Substitutions in an antibody Fv modelled against a Rhodococcus DUF3263 protein

The target was a DUF3263 domain-containing protein from Rhodococcus, possibly a single domain of it: MRRPAPARRYTAYSGFAGIRLREERELVTFAARWYPFGGASAEDIMLTFGLQPSLYYTRLGHVLDHHTSNELGVSPEMHSLLRKRCRVHRCR

The starting Fv, numbered sequentially along each chain, was: VH: EVQLQQSGPELEKPGASVKISCKASGYSFTDQGINWVKQSNGKSLEWIGNIIPIIDKTSYNQKFKGRATLTVDKSSSTAYMQLKSLTSEDSAVYYCARAGGAGKPKFYWGQGTTLTVSS VL: DIQMTQSPASLSASVGETVTITCRASKNIDNAVAWYQQKQGKSPQLLVYNANYLGEGVPSRFSGSGSGTQFSLKINSLQPEDFGSYYCQHVDVFSWTFGGGTKLEIK

Co-folded model of the target and the binder:
Amino acid sequence: MRRPAPARRYTAYSGFAGIRLREERELVTFAARWYPFGGASAEDIMLTFGLQPSLYYTRLGHVLDHHTSNELGVSPEMHSLLRKRCRVHRCR
Amino acid sequence: EVQLQQSGPELEKPGASVKISCKASGYSFTDQGINWVKQSNGKSLEWIGNIIPIIDKTSYNQKFKGRATLTVDKSSSTAYMQLKSLTSEDSAVYYCARAGGAGKPKFYWGQGTTLTVSS
Amino acid sequence: DIQMTQSPASLSASVGETVTITCRASKNIDNAVAWYQQKQGKSPQLLVYNANYLGEGVPSRFSGSGSGTQFSLKINSLQPEDFGSYYCQHVDVFSWTFGGGTKLEIK
Repeated sequence: MRRPAPARRYTAYSGFAGIRLREERELVTFAARWYPFGGASAEDIMLTFGLQPSLYYTRLGHVLDHHTSNELGVSPEMHSLLRKRCRVHRCR
Repeated sequence: EVQLQQSGPELEKPGASVKISCKASGYSFTDQGINWVKQSNGKSLEWIGNIIPIIDKTSYNQKFKGRATLTVDKSSSTAYMQLKSLTSEDSAVYYCARAGGAGKPKFYWGQGTTLTVSS
Repeated sequence: DIQMTQSPASLSASVGETVTITCRASKNIDNAVAWYQQKQGKSPQLLVYNANYLGEGVPSRFSGSGSGTQFSLKINSLQPEDFGSYYCQHVDVFSWTFGGGTKLEIK
């Protein structure tokens, strides 16, 4: 076959962990900011992230499932509340 | 539309206890807490505490800790605030309130419950 | 604990005037502020949330501003129905703190 040389790779980490975590914290920070007021509207989610609510909550849920409250800069209680909110929106 | 309906006026003696209810109607499911607020002399607003049933957490203003107890009956969508060891300074209007809405944020307030504590 | 210092405690103004009510938080609370109007004998009604967003049905003559520790509610071109009491609030999911209130009176 062919050359066994490693295929040239694009940087598989173009969303490198530091940059990706900052973006992921932004999802969480936005959700935490709006939670005390009943949660962000679909319009505010679209304006901020360019996402429909279902996709926004899917991504937010994934971030919360894979990072601790310390890593995300929120209290453990807020982390738990936001995870439960994501489940409510996914069950719709 | 969400409405919060509170129990009627209470007249009590010093040292007694009172339990005020707050029933939600027209209620859509939500993960929001129920907050309780005291208003004295038609002016100052003081937060008493809240209860967030979905995480089983109750938080209290230090001023009321030990005297106020917040509970919820999820099956009847009713929140309760019990206040014990009453004094005349507890004479006030008490509100329940919560955030809500899937659209623009709203705060829903009950109509208020007047408590009079007198000898 | 967060303290909210609201000023002035009372304010007299005429219909058509523009007034500003302020709140200072004892530490940085970003934009976690709400403003309420309360008419005598009624429960508080939300005017502003997250410092500068108008509540549903609130007239555009109301506006909120500020972030961090300094916040303001502005009422342009006062109408007769705007007289009453106003409160700022720090809103957190685990606690609320109200300012001392401002009574807005005609004249």

All structures and binding outcomes here were estimated by computation, and none has been measured.

The first mutant carried light-chain Y53→R, and the modelled interface was essentially unchanged. In CDR-L2, tyrosine had packed against target W34. Arginine kept that contact and added a salt bridge to target D44, while heavy-chain A102 reached target H89. An exposed ion pair may only repay the cost of stripping water from its charges. The starting design remained the incumbent.

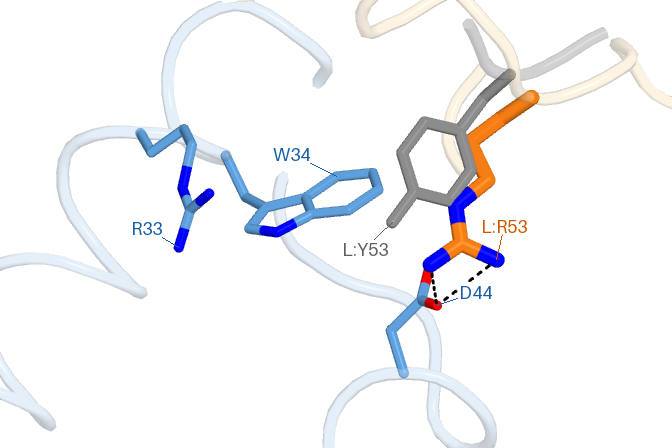
Light-chain Y53→R near target R33, W34 and D44, with the old side chain gray, the new one orange and target residues blue. Throughout, dashed lines are the polar contacts of just the one model drawn; the description keeps to bonds found in a majority of the models.

Light-chain A32→P was neither favored nor disfavored by the calculation. Alanine and proline at this CDR-L1 position both only grazed target F37, so the small ring seemed to fit without adding anything. It was not kept.

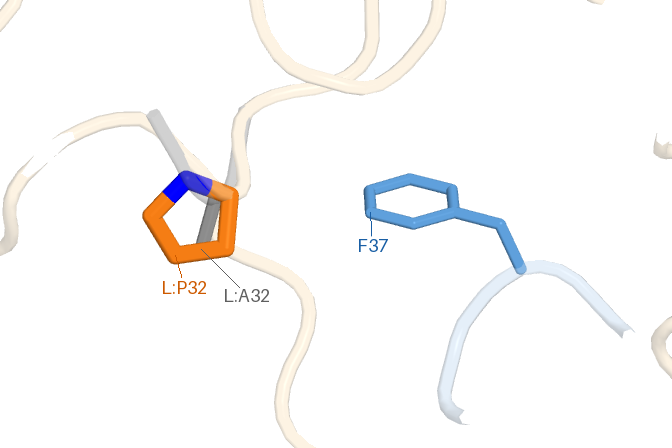
Light-chain A32→P beside target F37, with the old binder laid onto the new pose.

Heavy-chain I55→F gave a poorer predicted binder. In CDR-H2, both side chains lay against L81 and K84 on a target helix, but with phenylalanine the neighboring heavy-chain I54 lost its own contact with K84. Light-chain Y53 newly touched target R2. The broad ring may have disturbed the way the two isoleucines shared the helix surface, and isoleucine stayed.

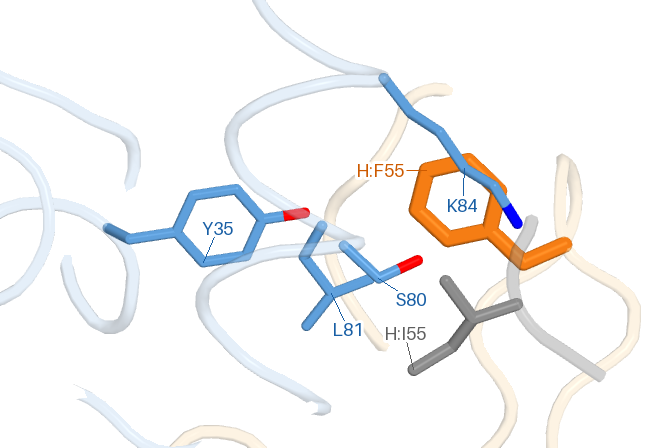
Heavy-chain I55→F with target Y35, S80, L81 and K84.

With light-chain V93→T, the modelled interface improved. Valine in CDR-L3 had packed against target Y35, M78 and L81. Threonine held only the first two, and heavy-chain I55 lost target K84, so the contacts did not explain the gain. Threonine has nearly the shape of valine, with a hydroxyl replacing one methyl, which may suit a partly exposed site. This mutant became the incumbent.

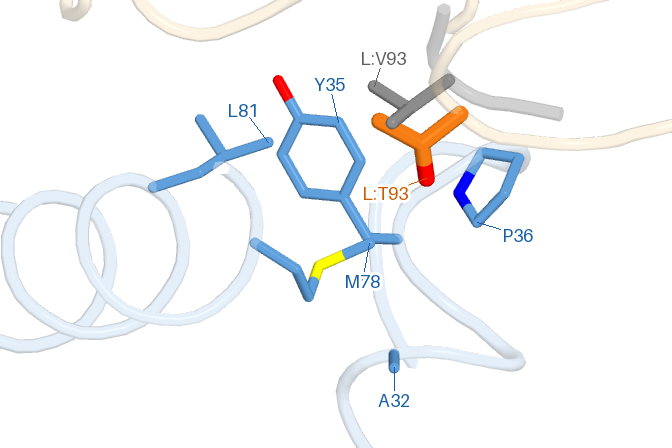
Light-chain V93→T among target A32, Y35, P36, M78 and L81.

The calculation disfavored light-chain A32→L. Alanine had no stable target contact in the incumbent, whereas leucine reached target R33. Since compact proline had been tolerated, the likely difficulty was the greater bulk of leucine, with a charged residue as its only partner. Alanine was retained.

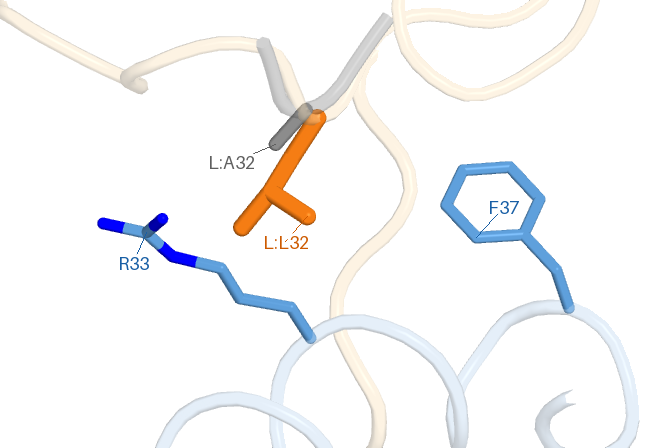
Light-chain A32→L beside target R33 and F37.

Light-chain N50→P made the modelled interface deteriorate. Asparagine in CDR-L2 had rested against target F37, but proline made no lasting contact and the pose shifted. Light-chain Y49 lost target W34, heavy-chain Q32 stopped packing against target Y35, and heavy-chain I55 traded target S80 for K84. New heavy-chain contacts, a salt bridge from K57 to target E77 and packing of A99 against target P36, did not compensate. Proline restricts the backbone and may have distorted the loop facing the target's aromatic residues. It was discarded.

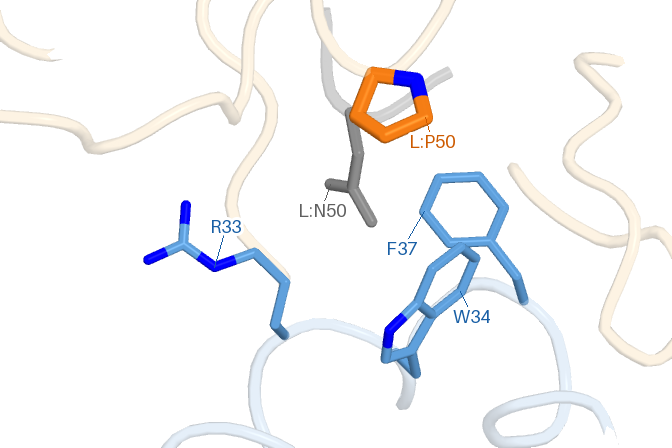
Light-chain N50→P near target R33, W34 and F37.

The mutant with heavy-chain Q32→N was a poorer predicted binder. Glutamine in CDR-H1 had packed against target Y35 and hydrogen-bonded to its backbone. Asparagine bonded to target R85 instead, and heavy-chain I55 regained target K84. One methylene shorter, the new amide probably could not reach Y35, and glutamine was kept.

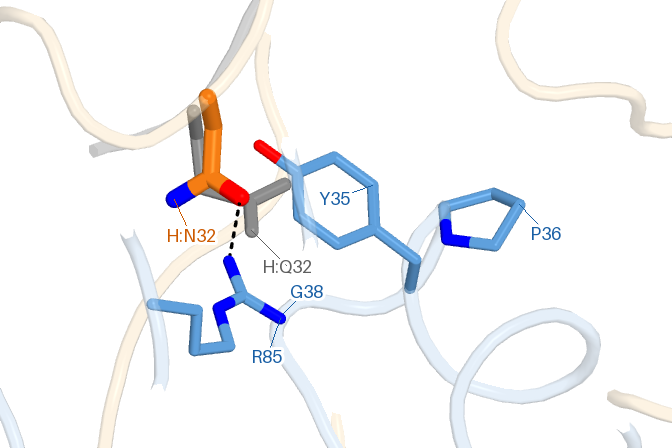
Heavy-chain Q32→N with target Y35, P36, G38 and R85.

Heavy-chain D31→R was disfavored by the calculation. The backbone hydrogen bond from this CDR-H1 position to target Y35 survived, but the salt bridge to target R85 gave way to packing against target V88. Gains elsewhere, including a hydrogen bond from light-chain N31 to target R33, were not enough. Putting a positive charge where a negative one had paired with R85 was the likely cost, so aspartate stayed.

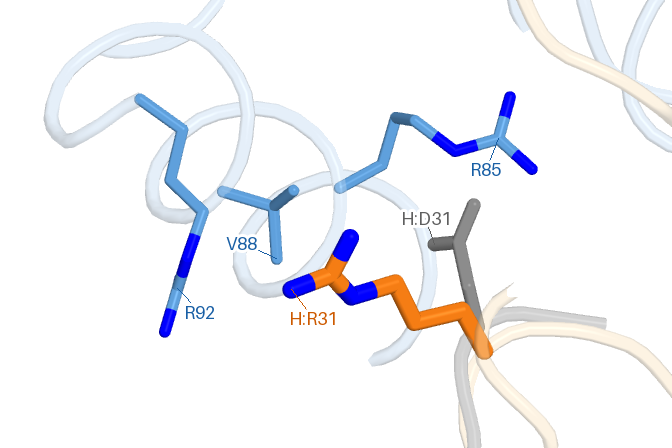
Heavy-chain D31→R near target R85, V88 and R92.

After heavy-chain G33→R, the modelled interface deteriorated sharply. Glycine in CDR-H1 had only brushed target Y35, and with arginine the complex could not be placed reliably. That left no new contacts to interpret, though there may simply have been no room for a long, charged side chain. The incumbent stood.

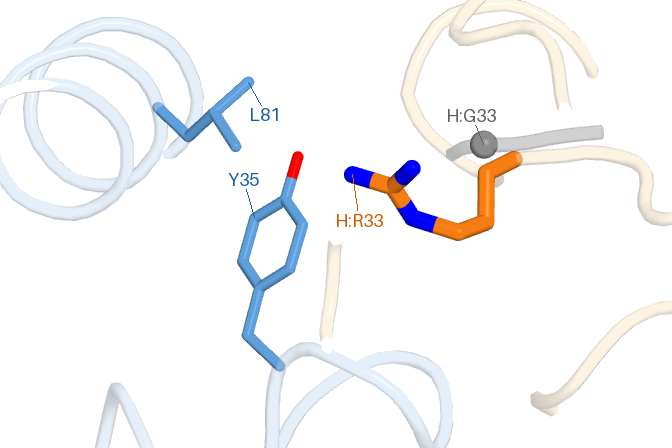
Heavy-chain G33→R with target Y35 and L81.

Light-chain N31→R produced a better predicted binder. Asparagine in CDR-L1 had been in marginal contact with target R33, and arginine was just as marginal against target F37. Heavy-chain Q32 also lost its hydrogen bond to the backbone of target Y35. These contacts offered no explanation for the improvement. The mutant became the incumbent, now carrying light-chain T93 and R31.

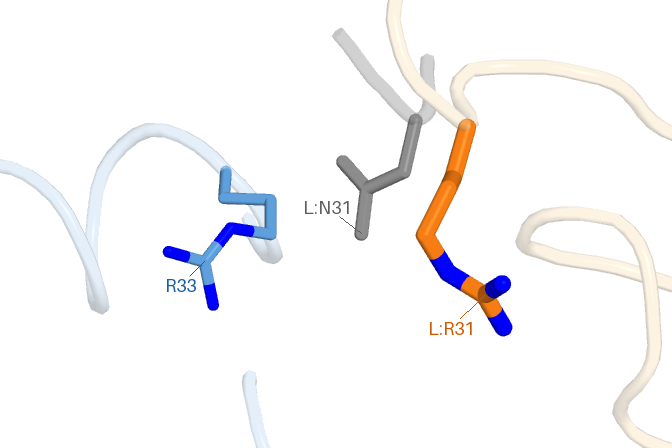
Light-chain N31→R beside target R33.

Heavy-chain K57→Y left the modelled interface about level. Both side chains packed against target E77 from CDR-H2. Elsewhere on the heavy chain, I55 reached E77 and A102 formed a backbone hydrogen bond with target G38, while Q32 and A99 lost their packing against target Y35 and F37, respectively. The positive charge appeared dispensable, consistent with lysine forming no salt bridge in the incumbent. Tyrosine was not adopted.

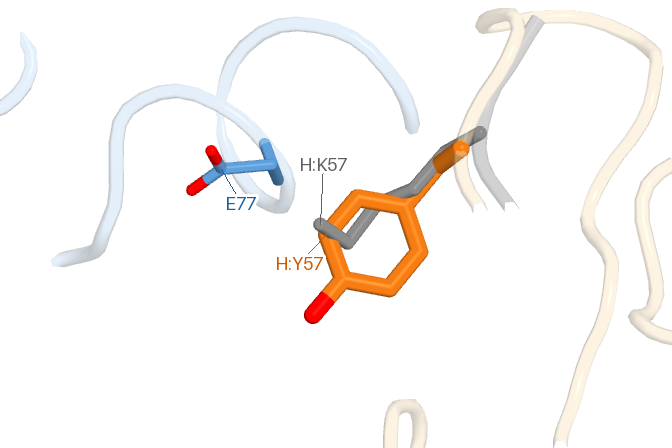
Heavy-chain K57→Y beside target E77.

The calculation strongly disfavored light-chain F94→E. Phenylalanine in CDR-L3 had covered target E77 and M78, whereas glutamate touched only E77. Heavy-chain K57 gained a salt bridge to E77, and heavy-chain I55 lost target S80. The substitution removed nonpolar packing against methionine and set two acids together, either of which could have contributed to the large drop. Phenylalanine stayed.

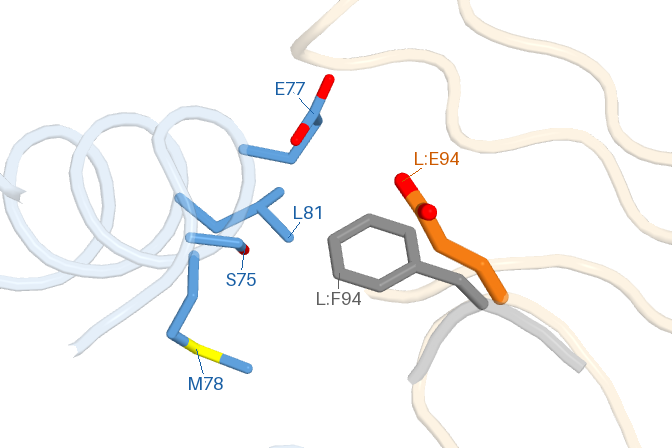
Light-chain F94→E with target S75, E77, M78 and L81.

Light-chain D92→R gave neither a better nor a poorer predicted binder. Both residues merely skimmed target P36 from CDR-L3. With no charged partner on the target, reversing this charge apparently mattered little, in contrast to heavy-chain D31. The incumbent was unchanged.

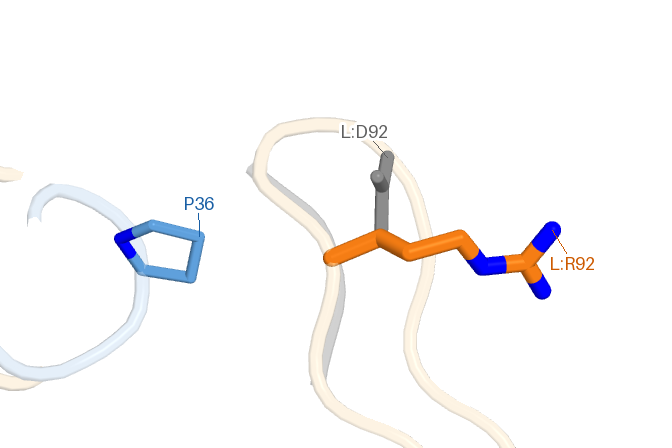
Light-chain D92→R beside target P36.

With light-chain Y49→W, the modelled interface deteriorated. At this framework position, tryptophan packed against target W34 and F37 just as tyrosine had, but light-chain N50 lost its contact with W34. The larger ring perhaps crowded its neighbor without finding a new partner, and tyrosine was retained.

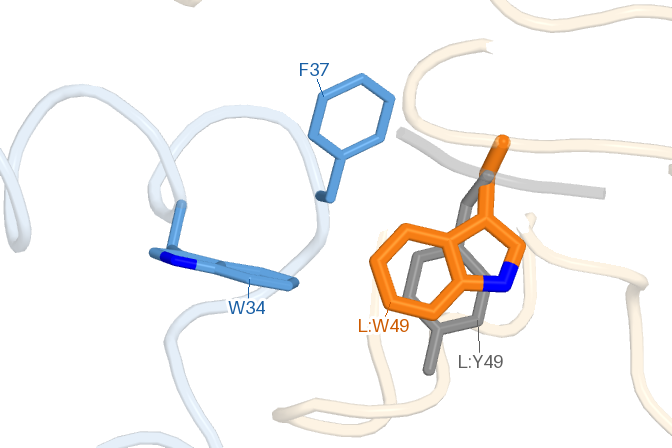
Light-chain Y49→W against target W34 and F37.

Light-chain T93→Q was disfavored by the calculation. Glutamine kept the contacts with target Y35 and M78 and added L81, while light-chain R31 came close to the like charge of target R33. Both valine and glutamine had thus touched L81, and both had fared worse than threonine. The site seemed to suit a side chain that was short as well as polar, although the repulsion may also have counted. Threonine stayed.

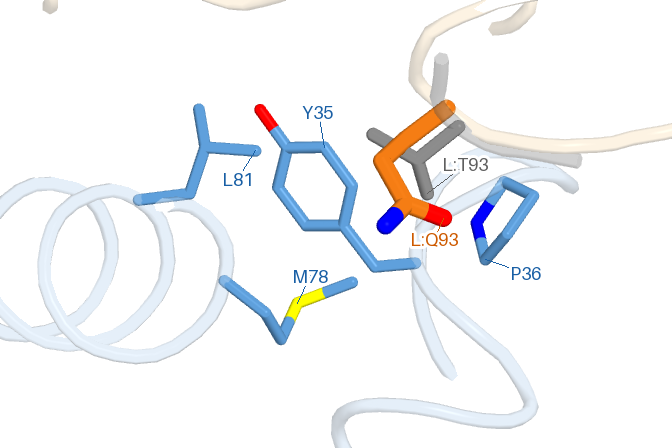
Light-chain T93→Q among target Y35, P36, M78 and L81.

Heavy-chain P105→G was favored by the calculation. Proline in CDR-H3 had packed against target F37, and glycine made no persistent contact. However, heavy-chain A102 now formed a backbone-to-backbone hydrogen bond with target G38 and packed against G39, and light-chain Y53 hydrogen-bonded to target D44. Heavy-chain Q32 lost its packing against target Y35. Freeing the backbone plausibly let CDR-H3 settle against the target's glycine-rich loop. This mutant became the incumbent.

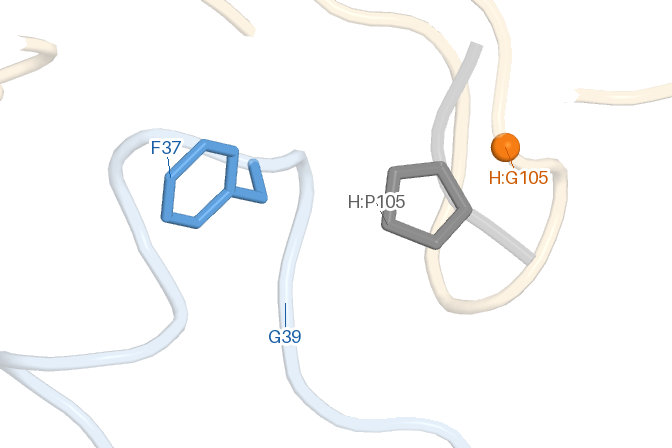
Heavy-chain P105→G near target F37 and G39.

Light-chain V33→F made little difference to the modelled interface. In CDR-L1, neither side chain had more than a glancing contact with target F37, though heavy-chain Q32 recovered its packing against target Y35. The added bulk probably lay away from the binding surface, and it was not carried forward.

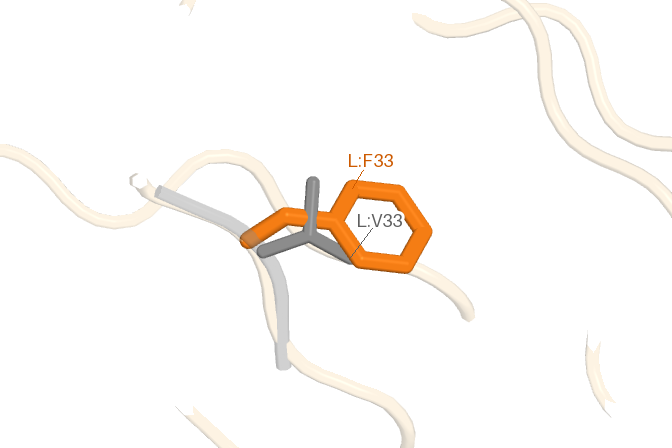
Light-chain V33→F, with no target residue close enough to be drawn.

Heavy-chain A102→S yielded a comparable predicted binder. Serine kept the CDR-H3 contacts with target G38 and G39 and added hydrogen bonds to the G38 backbone and to target R85. Heavy-chain G103 gained a backbone bond with G39, and heavy-chain Q32 packed against target Y35 again. The new bonds may only have replaced bonds to water, and alanine was kept.

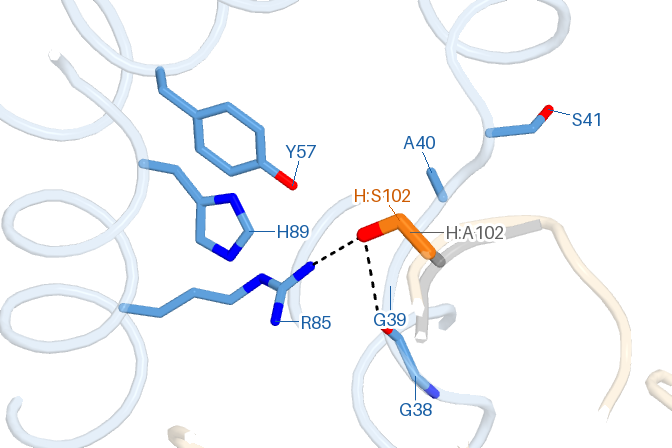
Heavy-chain A102→S near target G38, G39, A40, S41, R85 and H89.

The best design therefore combined light-chain V93→T, light-chain N31→R and heavy-chain P105→G. It was a far better predicted binder than the start, with a confidently modelled interface.

Its sequence was: VH: EVQLQQSGPELEKPGASVKISCKASGYSFTDQGINWVKQSNGKSLEWIGNIIPIIDKTSYNQKFKGRATLTVDKSSSTAYMQLKSLTSEDSAVYYCARAGGAGKGKFYWGQGTTLTVSS VL: DIQMTQSPASLSASVGETVTITCRASKNIDRAVAWYQQKQGKSPQLLVYNANYLGEGVPSRFSGSGSGTQFSLKINSLQPEDFGSYYCQHVDTFSWTFGGGTKLEIK

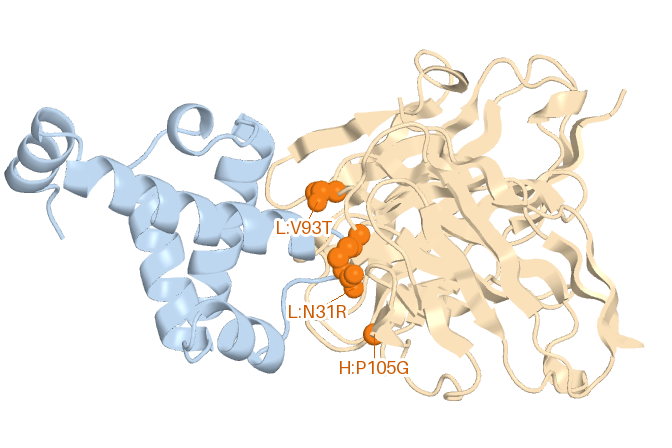
The whole final complex, with the target pale blue, the binder pale orange and side chains that differ from the start as orange spheres.

Taken together, the predictions favored close packing on two parts of the target. The stretch from W34 to F37 was covered by aromatic and small side chains: light-chain Y49, N50, Y53 and V91, and heavy-chain A99 and F107. The helix from E77 to K84 was met by heavy-chain I52, I54, I55 and K57 and by light-chain T93 and F94. There the calculation preferred isoleucine to phenylalanine at heavy-chain 55, short polar threonine at light-chain 93, and an aromatic ring to an acid at light-chain 94.

The predictions also favored an acid at heavy-chain 31 to pair with target R85, glutamine over asparagine at heavy-chain 32, and glycine at heavy-chain 105, with A102 lying against target G38 and G39. Arginine was preferred at light-chain 31 for reasons the contacts left unclear. The things to avoid were arginine at heavy-chain 31 or 33, glutamate facing target E77, proline at light-chain 50, and bulkier side chains at light-chain 32, 49 and 93. Extra salt bridges or hydrogen bonds were no guarantee of a better predicted binder.